Scientist: The target is glutathione S-transferase: MIYHLAPLDDWLRDPGRPYTAASLLTEGFLHCSPDETTVLAVANQYFPDSPDPLMALLIEEKLVEPMVKWEAATGGPPPGSTPGVLFPHIYGRLNRTAVVGLEKVERGPDGRWAALRPWS

The starting binder is: QPPWQFSVEYVRELSEDFYGPPELAILIKVTRKMLASGRLSPEDRRELERVLREAERRQRELQQ

In silico complex, binder last:
């Protein structure tokens, strides 16, 4: 299981087409995280002010049609990451059939992203 | 950031599914840089000009 962060509106846009994000043209791949702890660290580092709802797409790596390459973090690992952790990068538009779940990223009382919560 | 080394075909294929405001903004920026490079065949230039015009039209529509 790998995780991708997206605002809900981005996931819902054009649901008959592959999922895309700007990183496909800024970096050549979609950013993913290897586990829940890491995706929450990424959310706090890079999405602290994202409008609600912020979603984690639960992606089954073996269902992903583009190449997935496990690489070092582009800007270095976020605070609280395991040293030397590798991040899955999806090199292409994401087939939506690889997304097997959708969870809401929930803020704690201090306003930081604290948990993933099932989304109906 | 890796250098921008995208083919015209890659940009065109992505443009078919780039509809969000962040995607359109970067698509317009990248396409303009490629057109300014002076390294395009006439056919590739025409294709990217079409991509650029469509992306700019979509961006204007989203601002309404």
């Amino acid at each position: 299981m790998i995780y991708h962060l997206a605002p809900l509106d981005d996931w819902l846009r054009d649901p008959g087409r592959p999922y895309t994000a700007a990183s496909l043209l800024t970096e050549g791949f979609l950013h993913c995280s290897p586990d829940e702890t890491t995706v929450l660290a990424v959310a706090n580092q890079y999405f602290p002010d994202s409008p609600d709802p912020l979603m984690a797409l639960l992606i089954e790596e073996k269902l992903v049609e583009p190449m997935v390459k496990w690489e070092a973090a582009t800007g270095g690992p976020p605070p609280g990451s395991t040293p030397g952790v590798l991040f899955p990068h999806i090199y292409g538009r994401l087939n939506r059939t690889a997304v097997v779940g959708l969870e809401k990223v929930e803020r704690g009382p201090d306003g930081r992203w604290a948990a993933l919560r099932p989304w109906s | 950031q890796p250098p921008w080394q995208f083919s015209v075909e890659y940009v065109r294929e992505l443009s078919e599914d780039f509809y969000g405001p962040p995607e359109l903004a970067i698509l317009i920026k990248v396409t303009r840089k490629m057109l300014a490079s002076g390294r395009l065949s006439p056919e590739d230039r025409r294709e990217l000009e079409r991509v650029l015009r469509e992306a700019e039209r979509r961006q204007r529509e989203l601002q309404q």

Colleague: All structures and binding effects here are computed, and would need experiments to confirm them.

Scientist: What happens with Leu14Gln and Phe18Glu in the binder?

Colleague: The pair is disfavored by the calculation. Leu14, in the first helix, touches target Leu24, Leu25 and Arg93, while the loop residue Phe18 lies against target Thr20, Leu24 and Leu25. The variant cannot be placed reliably. Polar replacements probably suit those leucines poorly, though the two effects can't be separated.

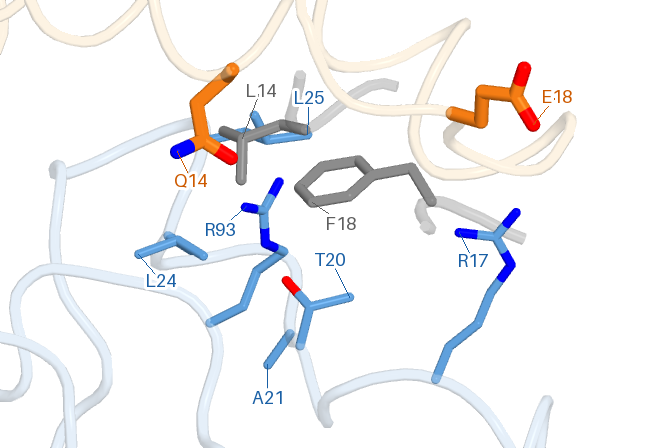
Leu14Gln and Phe18Glu near target Leu24, Leu25 and Arg93, with old side chains gray, new ones orange and target residues blue. The close-ups each come from a single predicted structure, whose polar contacts are dashed; a bond that most other predictions lack is treated as absent in the text.

Scientist: From the start again, what about Tyr19Asn, Glu23Val and Arg39Lys?

Colleague: They come out behind in the prediction. The binder's loop residue Tyr19 touches target Asp14 and hydrogen-bonds to target Arg17. Glu23, in the second helix, hydrogen-bonds to target Thr20, which a valine side chain cannot do. Binder Arg39 has no steady contact, so the other mutations are likelier causes, but the variant's position is uncertain.

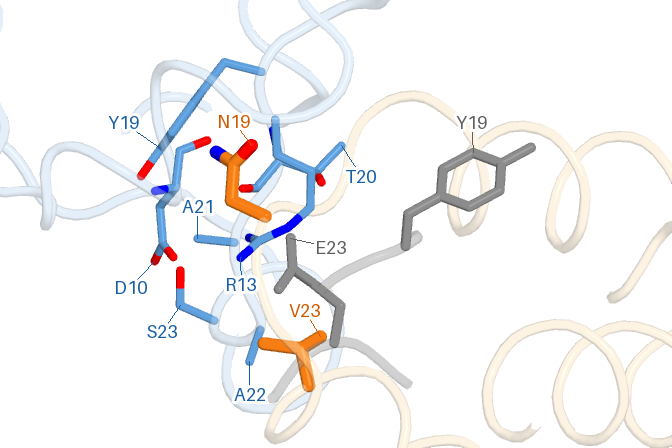
Tyr19Asn and Glu23Val laid onto the earlier pose, near target Arg13, Thr20 and Ala21.

Scientist: How do Gln1Lys and Asp17Leu fare?

Colleague: They give a predicted loss. Binder Gln1 has no lasting contact, but Asp17, in the first helix, forms salt bridges with target Arg17 and Arg93. Leucine removes the charge that pairs with those arginines. That is a plausible cause, although no dependable structure emerges.

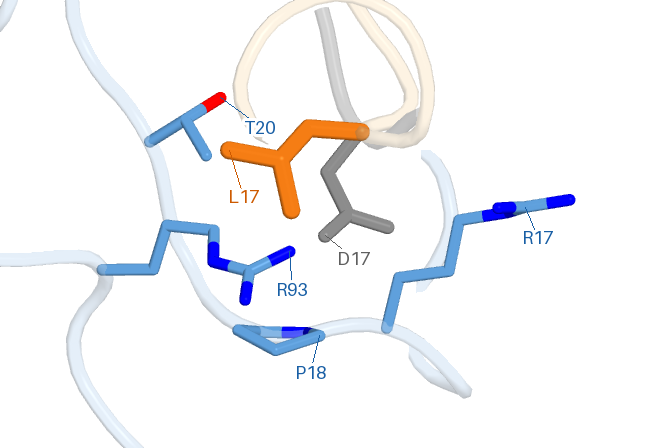
Asp17Leu laid onto the earlier pose, beside target Arg17, Pro18, Thr20 and Arg93.

Scientist: And Ile26Leu alone?

Colleague: It is predicted to be harmless but no better, so the start remains the current lead. Either isomer at this second-helix position rests against target Ala22, Leu25 and Thr26. Elsewhere, binder Glu16 gains a salt bridge to target Arg93 and binder Tyr10 loses touch with target Leu25, with no clear net effect.

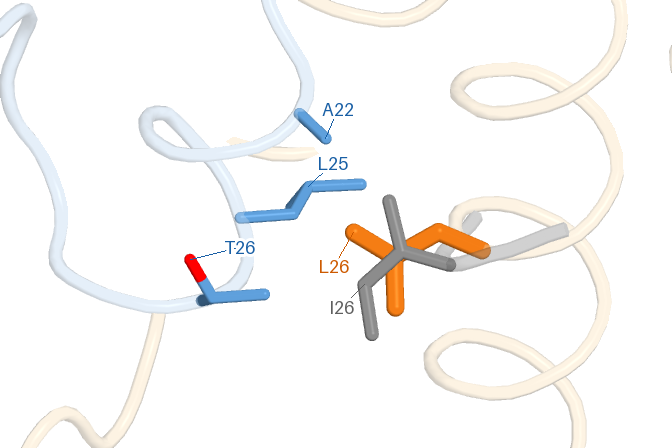
Ile26Leu beside target Ala22, Leu25 and Thr26.

Scientist: What does Gln1Tyr do?

Colleague: It comes out ahead in the prediction and becomes the current lead. Neither residue at the binder's N-terminus touches the target steadily, so the contacts don't explain the gain.

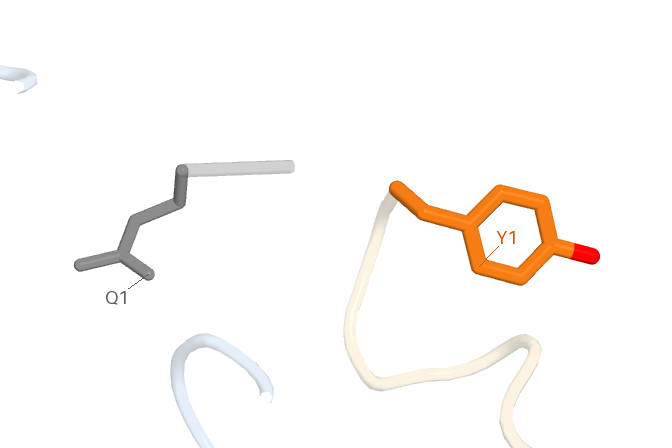
Gln1Tyr, with the old binder laid onto the new pose and no target residue near enough to draw.

Scientist: Suppose the next step reverses that with Tyr1Gln and adds Phe6Pro and Ile26Ala.

Colleague: The modelled interface improves greatly, and all three mutations carry forward. In the binder's opening loop, Phe6 touches target Leu25 and Gly28, whereas Pro6 keeps only Leu25. Binder Ala26 merely grazes the surface that isoleucine covers. Binder Trp4 and Val30 now reach target Leu25, while binder Tyr10 loses it. Smaller side chains may let the binder settle differently around that leucine, but no single mutation can take the credit.

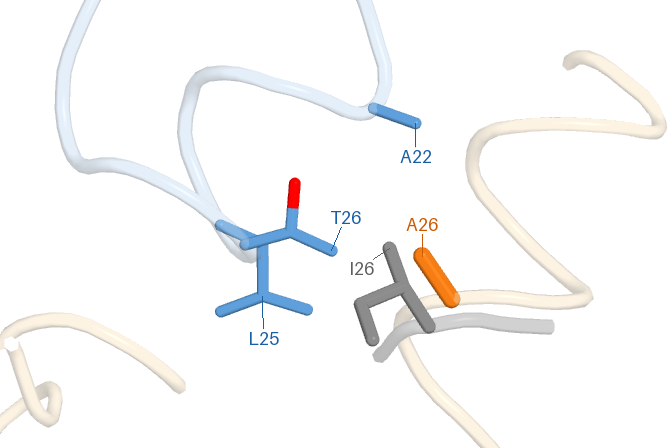
Ile26Ala with target Ala22, Leu25 and Thr26.

Scientist: On that background, what about Glu23Asn?

Colleague: The calculation disfavors it. Like glutamate, asparagine hydrogen-bonds to target Thr20 and touches Ala21, and it adds a bond to the backbone of target Ala22. Binder Asp17, however, loses contact with target Pro18. Glutamate's length or charge may matter, but the contacts give no clear explanation.

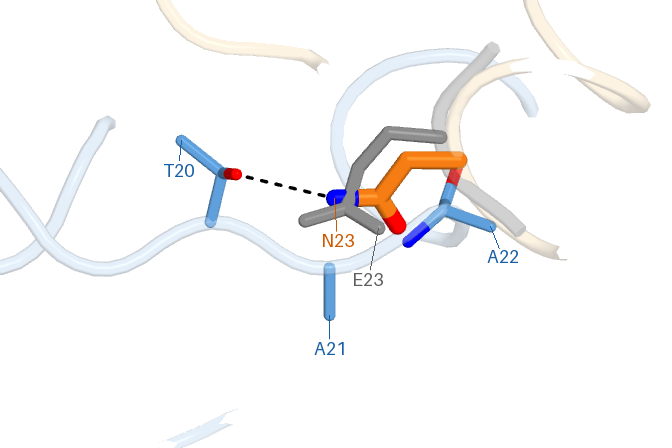
Glu23Asn beside target Thr20, Ala21 and Ala22.

Scientist: What comes of combining Leu14Met, Glu16Lys and Asp17Phe?

Colleague: A large predicted loss. Along the first helix, Met14 keeps target Leu24 and Arg93 but loses Leu25, and Lys16 preserves a backbone hydrogen bond to target Arg17. Phe17 still touches target Arg93, but the salt bridges to both arginines disappear. Removing acids and adding a positive charge beside arginines probably hurts, though the individual shares are unknown.

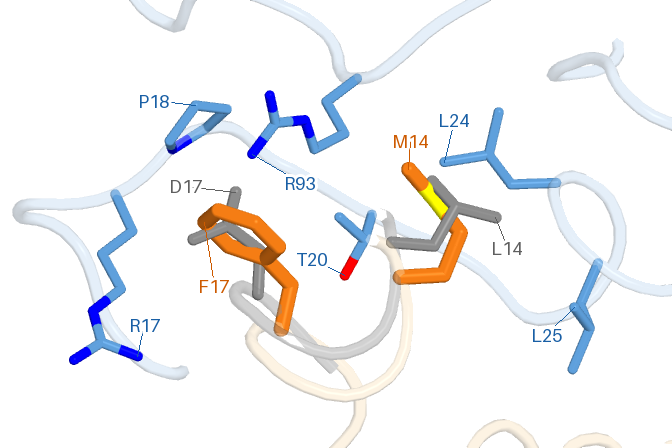
Asp17Phe and Leu14Met among target Arg17, Leu24, Leu25 and Arg93.

Scientist: And Leu14Asp with Glu16Asn and Glu23Lys?

Colleague: That set is predicted to be very harmful, and it yields no trustworthy arrangement. Aspartate would put a charge where binder Leu14 meets the target's leucines, and lysine reverses the charge facing target Thr20. Either could be costly. Binder Glu16 bonds through its backbone, so its replacement is harder to judge.

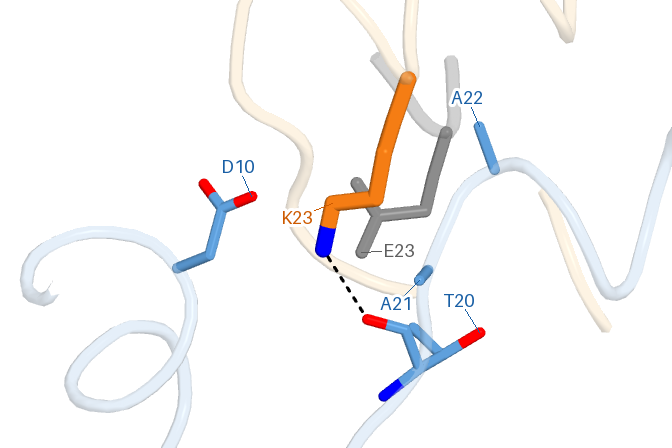
Glu23Lys near target Asp10, Thr20, Ala21 and Ala22.

Scientist: How about Trp4Phe, Tyr10Arg and Glu23Gln?

Colleague: The modelled interface deteriorates sharply. In the opening loop, Phe4 keeps tryptophan's contacts with target Leu25 through Gly28. Tyr10, in the first helix, lies against target Leu24 and hydrogen-bonds to its backbone, whereas Arg10 hardly reaches it. Binder Gln23 now bonds to the backbone of target Thr20. Losing tyrosine's contacts looks the likeliest cause, but this step doesn't isolate it.

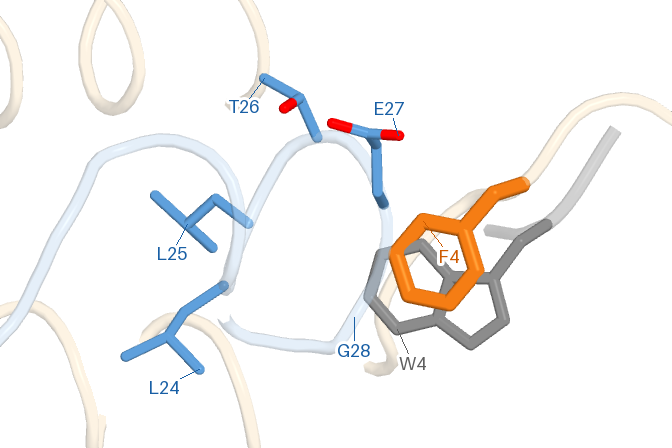
Trp4Phe alongside target Leu24 through Gly28.

Scientist: What does Tyr19Gln do by itself?

Colleague: It falls behind in the prediction. Tyrosine lies along target Arg17 and hydrogen-bonds to it, while glutamine touches target Arg13 instead. Binder Glu13 also loses its backbone bond to target Arg93. An aromatic ring with a hydroxyl offers arginine both a flat surface and a polar partner, which may explain the preference.

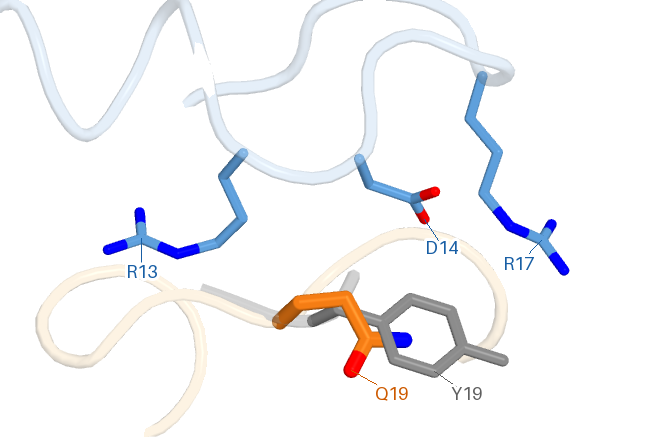
Tyr19Gln with target Arg13, Asp14 and Arg17.

Scientist: And Leu27Met?

Colleague: The prediction is essentially level, so the current lead keeps Leu27. Both side chains reach from the second helix to target Leu25, suggesting that another hydrophobic residue of similar size can serve. Binder Glu16 gains a salt bridge to target Arg93, again without evident benefit.

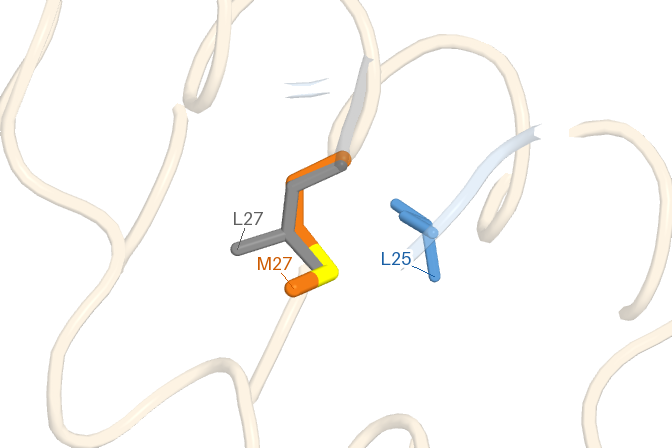
Leu27Met next to target Leu25.

Scientist: What about Tyr10Phe together with Glu13Pro?

Colleague: The calculation strongly disfavors them and cannot settle on a binding position. Phenylalanine lacks the hydroxyl that presumably bonds to the backbone of target Leu24. Proline could distort the first helix just where binder Glu13's backbone bonds to target Arg93. Either or both may be responsible.

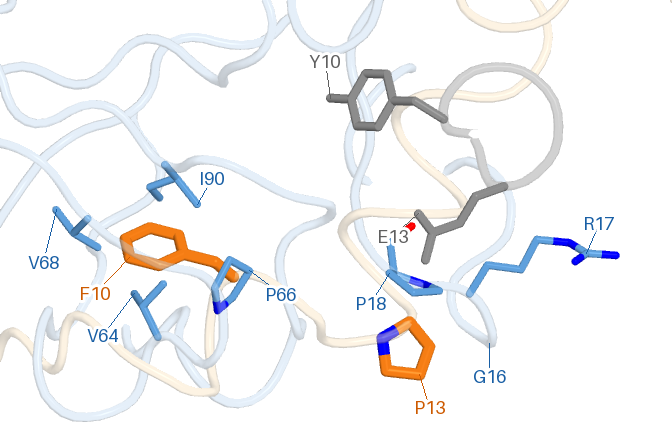
Tyr10Phe and Glu13Pro laid onto the earlier pose, with target residues including Arg17, Pro18 and Ile90.

Scientist: How does Trp4Phe do when paired with Val30Thr?

Colleague: The pair is predicted to be helpful and joins the current lead. Phe4 covers target Leu25 through Gly28 as tryptophan does, and Thr30, in the second helix, touches target Leu25 like the similarly shaped valine. Binder Glu16 gains the salt bridge to target Arg93, but that also appears in steps with no gain. The contacts therefore leave the improvement unexplained, and neither mutation can be credited alone.

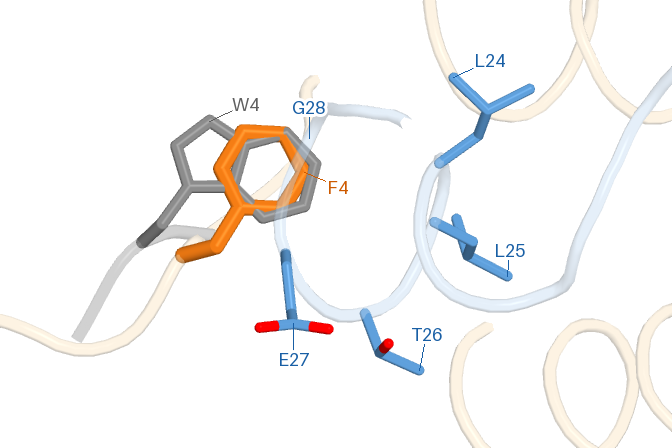
Trp4Phe beside target Leu24, Leu25, Thr26, Glu27 and Gly28.

Scientist: From there, what does Tyr19Asp give?

Colleague: A predicted loss. Asp19 forms a salt bridge with target Arg17, but it also sits near the like charge of target Asp14, which tyrosine simply touches. Meanwhile, binder Asp17 loses its bridge to target Arg17, and binder Glu16 its bridge to target Arg93. The new ion pair apparently fails to compensate. Since neutral glutamine also falls behind here, the missing ring may matter too.

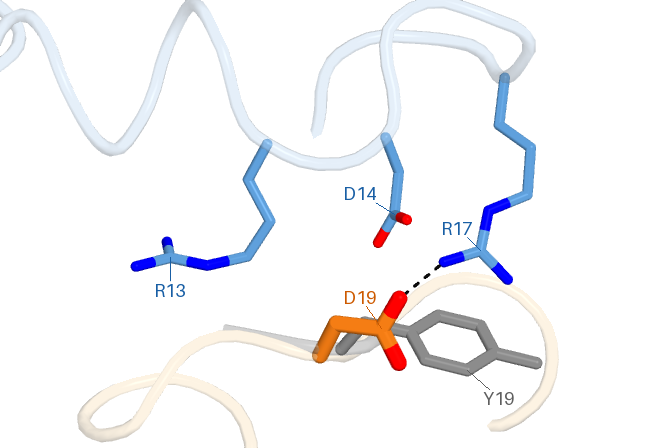
Tyr19Asp near target Arg13, Asp14 and Arg17.

Scientist: What is the effect of Leu27Asp?

Colleague: The modelled interface deteriorates severely. Binder Leu27 rests against target Leu25, and with aspartate there the binder has no reliable placement. Since methionine is tolerated, the likely problem is putting a short, charged side chain against a nonpolar surface, where it would give up water without finding a polar partner.

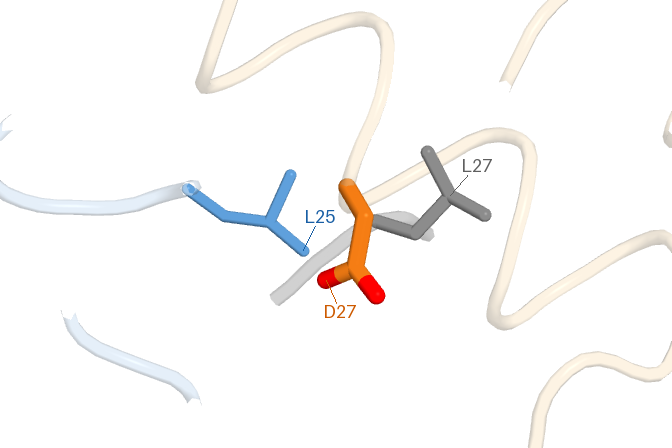
Leu27Asp next to target Leu25.

Scientist: And Asp17Tyr, Tyr19Asp and Glu23Asp together?

Colleague: They come out far behind in the prediction. Binder Tyr17 still touches target Arg17, Pro18 and Arg93 but cannot form salt bridges. Asp19 again pairs with target Arg17 while close to target Asp14, and Asp23 keeps a hydrogen bond to target Thr20. Binder Phe18 also loses target Leu24. The loss exceeds that of Tyr19Asp alone, plausibly because position 17 loses its charge, though shortening Glu23 may contribute.

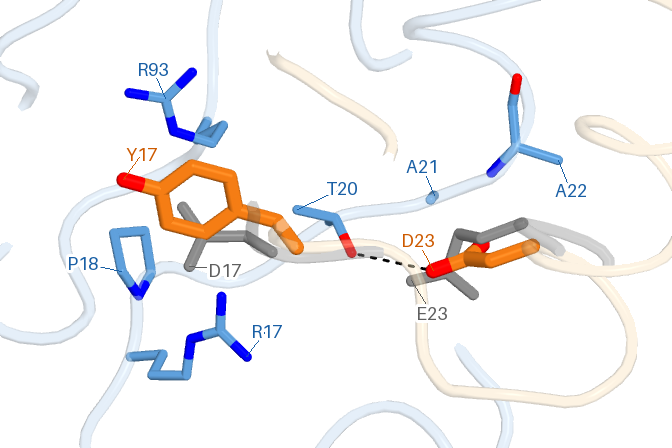
Asp17Tyr and Glu23Asp among target Arg17, Pro18, Thr20, Ala21 and Arg93.

Scientist: Which design ranks best overall?

Colleague: The one carrying Trp4Phe, Phe6Pro, Ile26Ala and Val30Thr, which comes out far ahead of the start in the prediction and has a confidently modelled interface. Its sequence is: QPPFQPSVEYVRELSEDFYGPPELAALIKTTRKMLASGRLSPEDRRELERVLREAERRQRELQQ

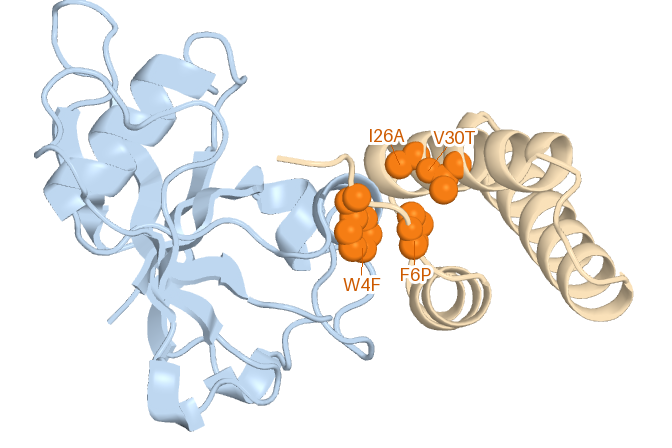
The whole final complex, with the target pale blue, the binder pale orange and the side chains that differ from the start as orange spheres.

Scientist: So what does this target want from a binder?

Colleague: The predictions favor a largely hydrophobic surround for target Leu24 and Leu25, built from binder Leu14, Phe18 and Leu27, with methionine an acceptable substitute at 27. Binder Tyr10 adds contact with target Leu24 and a hydrogen bond to its backbone. Around that core, they favor Phe4, Pro6, a small Ala26 and Thr30 in the binder, although those gains come only in combinations.

On the polar side, they favor binder Asp17 pairing with target Arg17 and Arg93, binder Tyr19 lying along target Arg17, and binder Glu23 hydrogen-bonding to target Thr20. Single mutations argue against aspartate at binder position 27, glutamine or aspartate at 19, and asparagine at 23. Combined steps also suggest avoiding polar residues at 14 and 18, loss of the acid at 17, replacement of Tyr10, and proline at 13 in the first helix.